Mutations in a minibinder against flagellar FliJ

Target, the flagellar protein FliJ from Eubacteriales: MTNYKFKLQKLLDIKIKEEEESKLEYTKAQNDKKTLEDNIKKLGCSYKKYAQFEESEDTISQKVRLNYLHSISQTIEQSNKILVEKEKIVVEAKDKFIERQIDRKSLETLKENKFIKIRKEEARKEQIENDEFALYAYMRNKKNIS

Starting design, a 71-residue minibinder: GREEREEEEEEELARQIREAMKQISNPLHSQAILDLLRMAQRLAAGVENPEERRKLLRKARRAILKIARAL

Here is the predicted structure of the unmutated complex.
Amino acid sequence: MTNYKFKLQKLLDIKIKEEEESKLEYTKAQNDKKTLEDNIKKLGCSYKKYAQFEESEDTISQKVRLNYLHSISQTIEQSNKILVEKEKIVVEAKDKFIERQIDRKSLETLKENKFIKIRKEEARKEQIENDEFALYAYMRNKKNIS
Amino acid sequence: GREEREEEEEEELARQIREAMKQISNPLHSQAILDLLRMAQRLAAGVENPEERRKLLRKARRAILKIARAL
């Protein structure tokens, strides 16, 4: 059992937390964008439904329908502008998350490589020590026969 | 009288529409319905004949609620 203490463990712990926080920010940005996309899609479906011709429609009902269509058309236009901004936020959050992930992975690889190096050196020393005992035992036994 | 009933009909229109808006989960739809309420109130204000004004409000209410309740 190897008692290995990584000197940069505190920094690694910080990078793990930073990665987790940036992942949550990225997920939140994606969900905010998705919610707006779904709401815009619902407006589009409503527009399509009420844009269809109505033969028996009275004057007031027609004014209500046409004003509704105008209102949601204006809302869709403004919402698409907001969607462009939400996409920028998603891209920025993704880039930040990837950056934090690279930072964390780099430290984890360093920790693993140092651990492997330590294990290899311990095995080498152990092999040398075992070879020395075998030689001494052989030499001692040879003297006793003689 | 007639003026009191007219005011009650306008207030009932607004109340029914606001109640229907509580069922709308998409705030973009809710704004569109509020715009329709405001349009109906403006049209009613421009009608001098009280009987025609009441008819307009009833027709607008029916049309707006049909849309709002389908959302």
């Amino acid at each position: 059992m190897t008692n290995y203490k990584f000197k940069l463990q505190k920094l690694l712990d910080i990078k793990i937390k930073e990665e987790e926080e940036s992942k949550l920010e990225y997920t939140k940005a994606q969900n905010d964008k998705k919610t707006l996309e779904d709401n815009i899609k619902k407006l589009g479906c409503s527009y399509k439904k009420y844009a269809q011709f109505e033969e028996s429609e009275d004057t007031i009902s027609q004014k209500v329908r046409l004003n509704y269509l105008h209102s949601i058309s204006q809302t869709i236009e403004q919402s698409n502008k907001i969607l462009v901004e939400k996409e920028k936020i998603v891209v920025e959050a993704k880039d930040k998350f990837i950056e934090r992930q690279i930072d964390r992975k780099s430290l984890e690889t360093l920790k693993e490589n140092k651990f492997i190096k330590i294990r290899k050196e311990e095995a080498r020393k152990e092999q040398i020590e075992n070879d020395e005992f075998a030689l001494y035992a052989y030499m001692r036994n040879k003297k006793n026969i003689s | 009288g007639r003026e009191e009933r007219e005011e009650e009909e306008e207030e009932e229109l607004a109340r029914q529409i606001r109640e229907a808006m509580k069922q709308i989960s998409n705030p973009l739809h809710s704004q569109a319905i509020l715009d329709l309420l405001r349009m109906a109130q403006r049209l009613a204000a421009g009608v001098e004949n009280p009987e025609e004004r009441r008819k307009l409000l009833r027709k607008a209410r029916r049309a707006i609620l049909k849309i709002a309740r389908a959302l």

The site lay on a helical surface of FliJ, roughly from L36 to S79, where hydrophobic residues such as L43, I60, V64 and Y68 sat among polar ones such as N39, N67, S71 and T75. The starting binder met it with helices 2 and 3, and with loop residue N26, which hydrogen-bonded to the backbone of target N39. All structures and binding effects described here came from computation, not from experiment.

The first step combined L28T and H29W in binder helix 2, and came out far behind the starting design in the prediction. Binder L28 had rested against target N39, L43 and T75, and H29 against target K42 and L43. The variant could not be placed reliably on FliJ. Either a smaller, more polar residue at 28 or a bulkier ring at 29 could have been responsible.

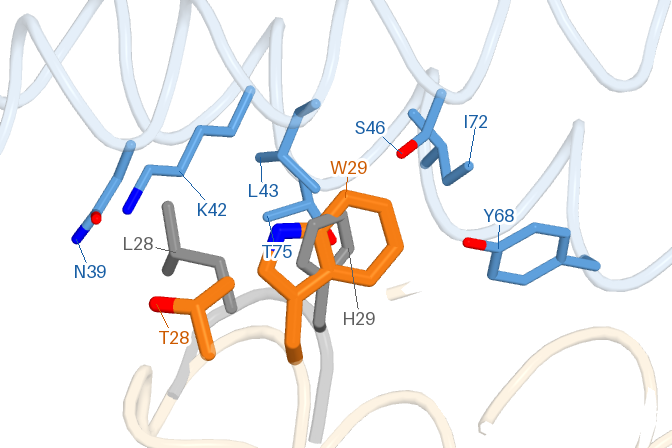
Binder L28T and H29W, with old side chains in gray, new ones in orange, and target N39, K42, L43, S46, Y68, I72 and T75 in blue. In every panel, a dashed line is a polar contact in that particular model; only those that persist from model to model count as bonds in the text.

With I33Y and A60I, the modelled interaction got much weaker. Both binder residues had been marginal, I33 in helix 2 grazing target Y68 and A60 in helix 3 grazing target I60 and V64. Enlarging them may have disturbed how the helices sat, but no dependable bound structure emerged to show it.

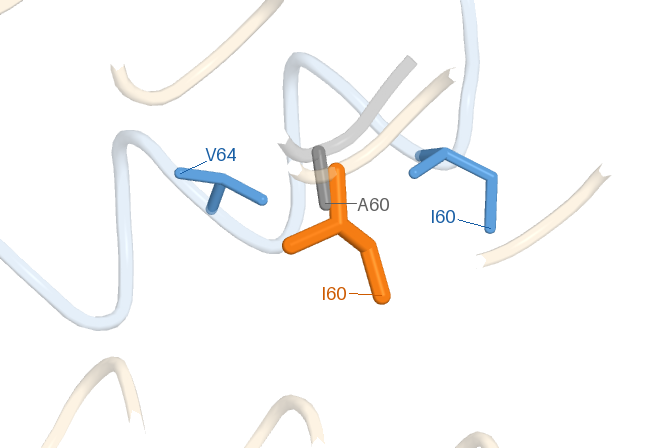
Binder A60I beside target I60 and V64.

L28Y, tried alone, also fell far behind in the prediction. The leucine's fit against target N39, L43 and T75 gave way to an uncertain placement of the binder. This suggested that the spot suited a branched aliphatic side chain better than a large ring bearing a hydroxyl.

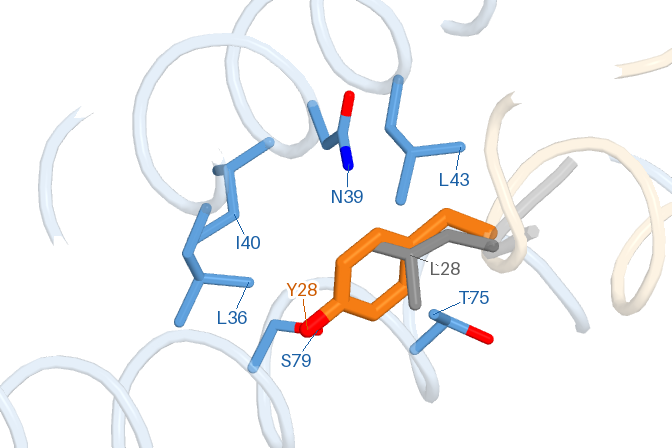
Binder L28Y, overlaid on the earlier pose, among target L36, N39, I40, L43, T75 and S79.

Next came I67E and L71M, which greatly weakened the modelled interaction. Binder I67, in helix 3, had lain against target Y50 and Y68, while the terminal L71 only brushed target S46 and Y68. The new contacts could not be established. Putting a charge against those aromatic rings seemed the likelier cause, though the mutations were not separated.

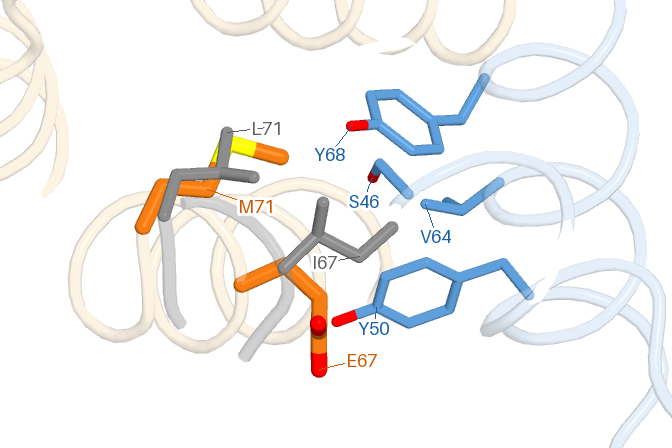
Binder I67E and L71M near target S46, Y50, V64 and Y68.

The fifth step, still on the starting design, made Q31I and L43Q in helix 2 and came out ahead in the prediction. Binder Q31 had lacked a steady partner, whereas I31 packed against target T75, whose methyl group offers some nonpolar surface. Binder position 43 traded packing against target K63 for a hydrogen bond to target N67, a natural pairing of amides.

Other contacts shifted too. The backbone of binder A32 gained a hydrogen bond to target S71, and binder I33 and D35 settled against target Y68 and S71, respectively. Binder M39 lost target V64, and binder A63 lost target S61. Neither mutation could be credited alone, and both were carried forward in the new running best.

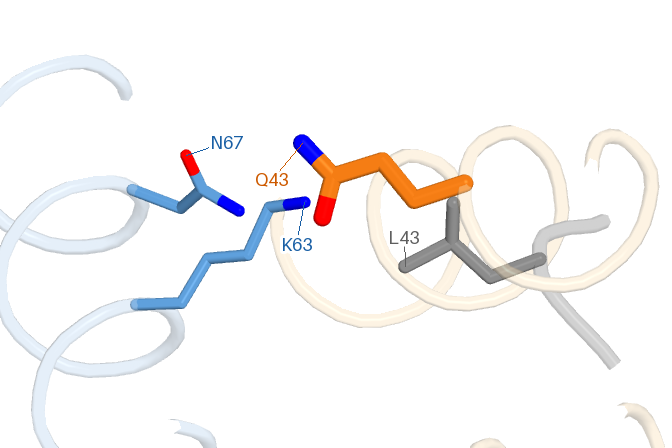
Binder L43Q with target K63 and N67, the old binder overlaid on the new pose.

Adding L28F and M39L put the design far behind the running best in the prediction, with no trustworthy binding arrangement. Binder L28 had been nestled among target N39, I40, L43, T75 and S79, and M39 had reached target N67 and H70. The result fitted a poor tolerance for rings at 28, although the shorter reach of leucine at 39 might also have mattered.

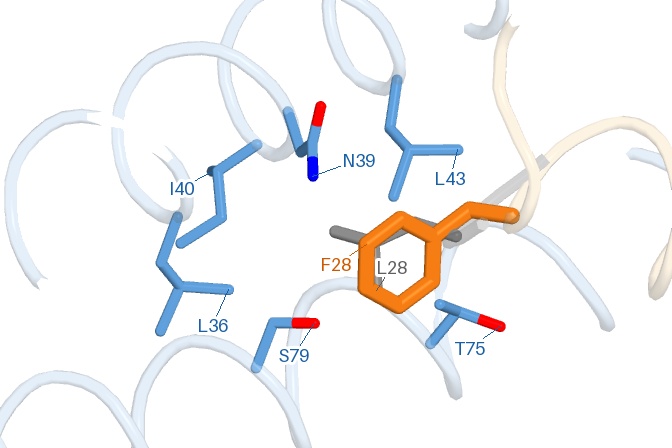
Binder L28F among target L36, N39, I40, L43, T75 and S79.

A63K on its own made the modelled interaction much weaker. The small alanine in binder helix 3 had sat against target V64, and with lysine the binder's position became uncertain. A long, charged side chain appeared hard to accommodate there, at least in this version of the binder.

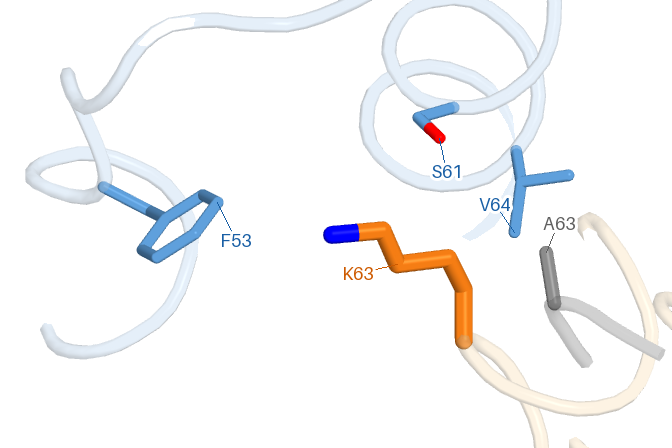
Binder A63K near target F53, S61 and V64.

A60W left the prediction about level and was not kept. Where the binder's alanine had scarcely reached target I60 and V64, tryptophan spread over target I60, K63, V64 and N67. The added contact brought no evident gain, but it suggested that bulk at 60 was not enough to explain the second step.

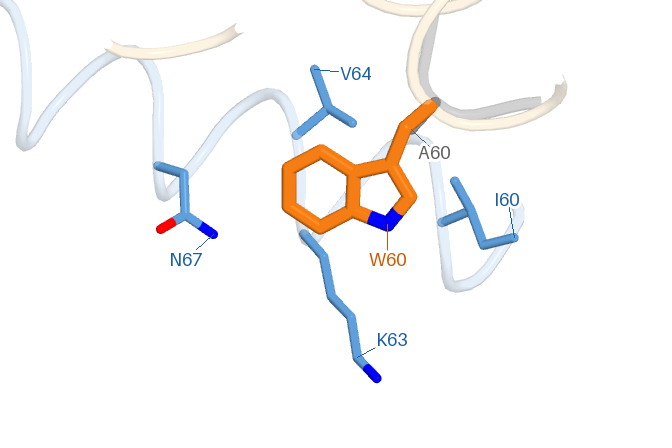
Binder A60W with target I60, K63, V64 and N67.

After I31V, the modelled interaction was essentially unchanged. Valine lay against target T75 just as isoleucine had, so either branched hydrophobic residue seemed adequate. The running best kept I31.

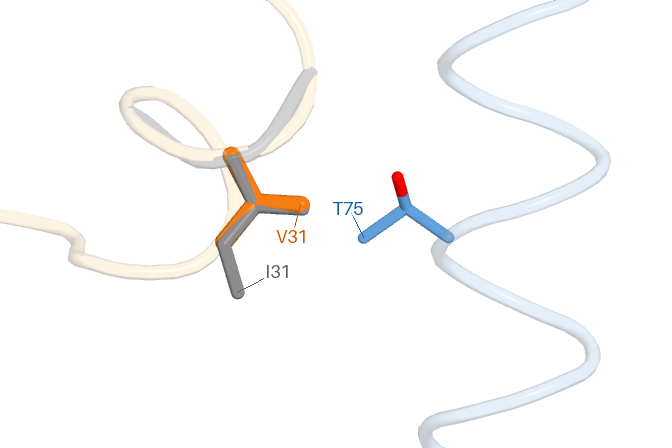
Binder I31V beside target T75.

Q43A likewise finished about even in the prediction and was set aside. The hydrogen bond to target N67 disappeared, and alanine found no lasting contact. That bond therefore seemed to contribute little. The gain in the fifth step may instead have come from Q31I or from removing the binder's leucine at 43.

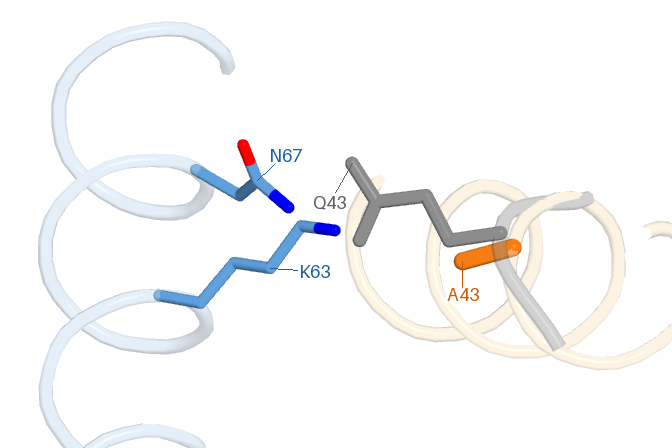
Binder Q43A near target K63 and N67.

H29L together with Q43E came out behind in the prediction. Binder H29 had packed against target K42 and L43 and hydrogen-bonded to target S46; leucine retained only target L43. Binder E43 exchanged the hydrogen bond with target N67 for packing and a salt bridge with target K63, while binder I31 lost touch with target T75. Since the N67 bond had looked dispensable, losing histidine's mix of polar and ring contacts was a plausible cause, though glutamate could have carried its own cost.

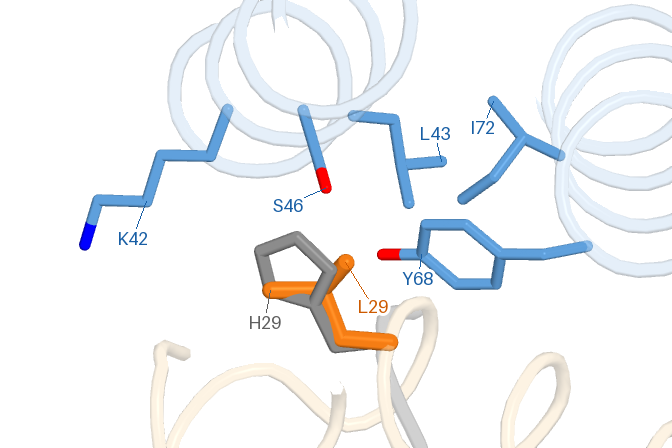
Binder H29L among target K42, L43, S46, Y68 and I72.

The binder mutation L36D weakened the modelled interaction sharply. From the middle of helix 2, the leucine had contacted target V64, N67 and Y68, and the aspartate variant yielded no convincing complex. A short carboxylate would probably both lose that hydrophobic packing and be costly to bury.

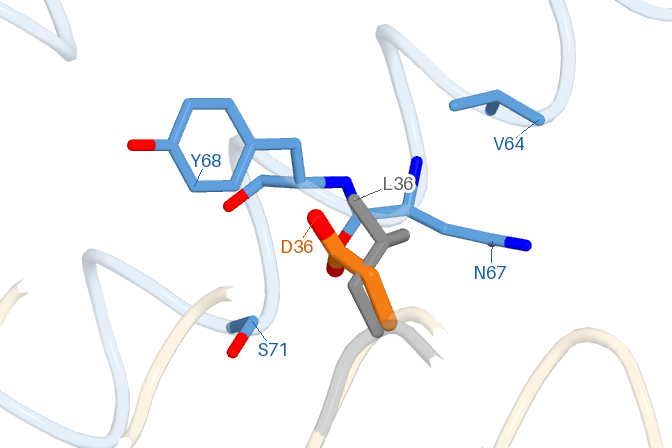
Binder L36D, overlaid on the earlier pose, with target V64, N67, Y68 and S71.

With D35N, the modelled interaction got stronger, and this variant became the running best. Binder D35 had packed against target S71 and hydrogen-bonded to it, yet N35 only skimmed target S71 and T75. The contacts did not explain the gain. One possibility was that a neutral amide cost less than a charge to hold near this uncharged patch.

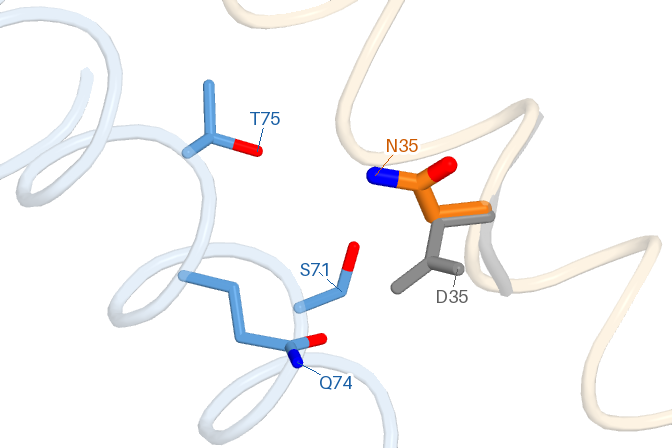
Binder D35N near target S71, Q74 and T75.

L56Y and A63K, both in helix 3, roughly matched the new running best in the prediction and were not adopted. Binder Y56 kept the leucine's contact with target I60, and binder K63 kept the alanine's contact with target V64 while adding target S61. Lysine at 63 was thus tolerated here, unlike in the seventh step. The difference could have come from L56Y, D35N or both, and the contacts did not settle it.

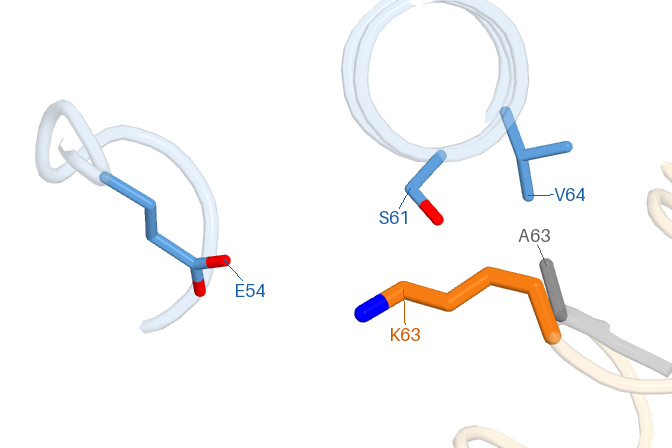
Binder A63K near target E54, S61 and V64.

Pairing A32V with K59L made no clear difference to the modelled interaction, so neither was retained. Valine preserved the alanine's backbone hydrogen bond to target S71 and its contact with target I72, and added packing against target L43, Y68, S71 and T75. However, binder L28, I31 and I33 lost their contacts with target S79, T75 and Y68, respectively, which may have offset the additions. Binder L59 lay against target I60 as the lysine had.

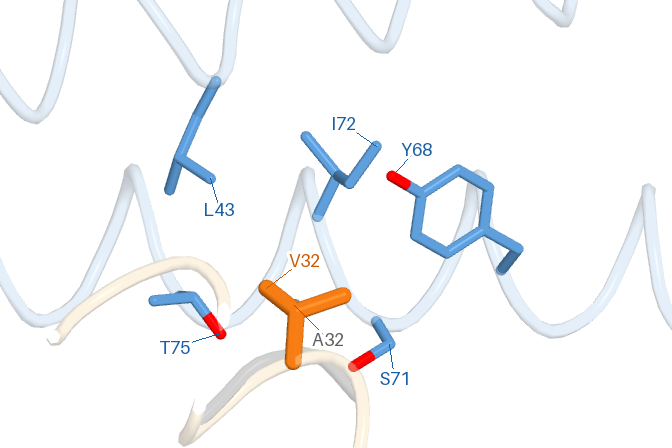
Binder A32V among target L43, Y68, S71, I72 and T75.

A32V with L56Y also came out about level in the prediction and was not carried forward. The same contacts were gained and lost around binder V32, and Y56 again took over the leucine's contact with target I60. The repetition suggested that valine at 32 redistributed the packing without improving it.

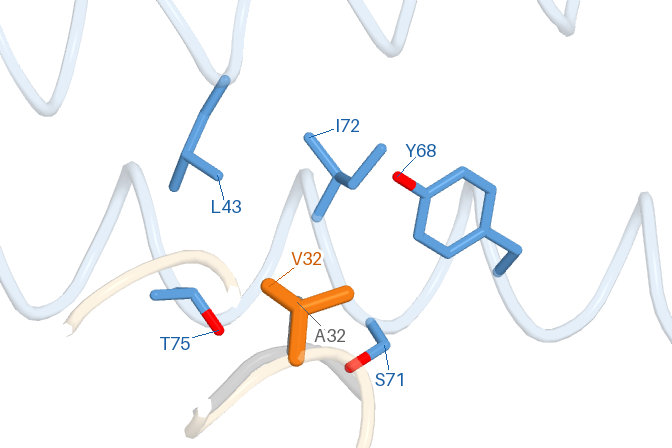
Binder A32V with target L43, Y68, S71, I72 and T75 around it.

The best design overall carried Q31I, D35N and L43Q, and came out far ahead of the start in the prediction, with a confidently modelled interface.

Final design: GREEREEEEEEELARQIREAMKQISNPLHSIAILNLLRMAQRQAAGVENPEERRKLLRKARRAILKIARAL

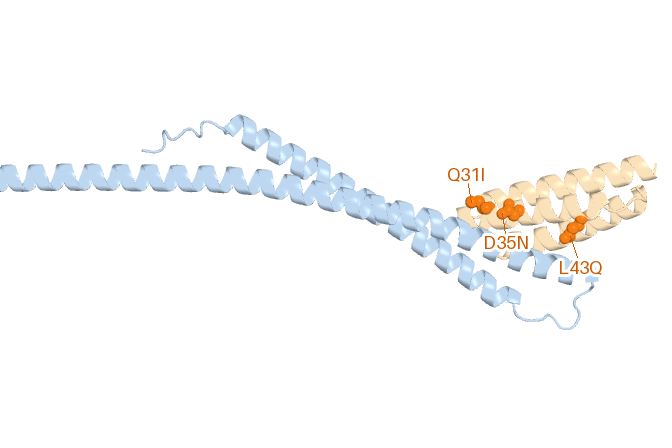
The whole final complex, with FliJ in pale blue, the binder in pale orange, and the side chains changed by Q31I, D35N and L43Q as orange spheres.

Taken together, the predictions favored a binder that laid aliphatic side chains along the FliJ helices. The apparent anchors were binder L28 near target N39, I40 and T75, binder L36 against target V64, N67 and Y68, and, less certainly, binder I67 against target Y50 and Y68. Histidine at binder 29 seemed worth keeping for its packing and its hydrogen bond to target S46, although it was never changed alone. Near target S71 and T75, the predictions favored asparagine over aspartate at binder 35, with isoleucine or valine at 31. Glutamine and alanine served about equally at binder 43.

The predictions argued against aromatic rings at binder 28, acidic residues at 36 and probably 67, and the pairing of I33Y with A60I. Alanine was the safer choice at binder 63, where tolerance of lysine depended on the rest of the sequence. Larger side chains at binder 32, 56 and 60 could be accommodated, but neither bulk nor extra contact there brought stronger predicted binding.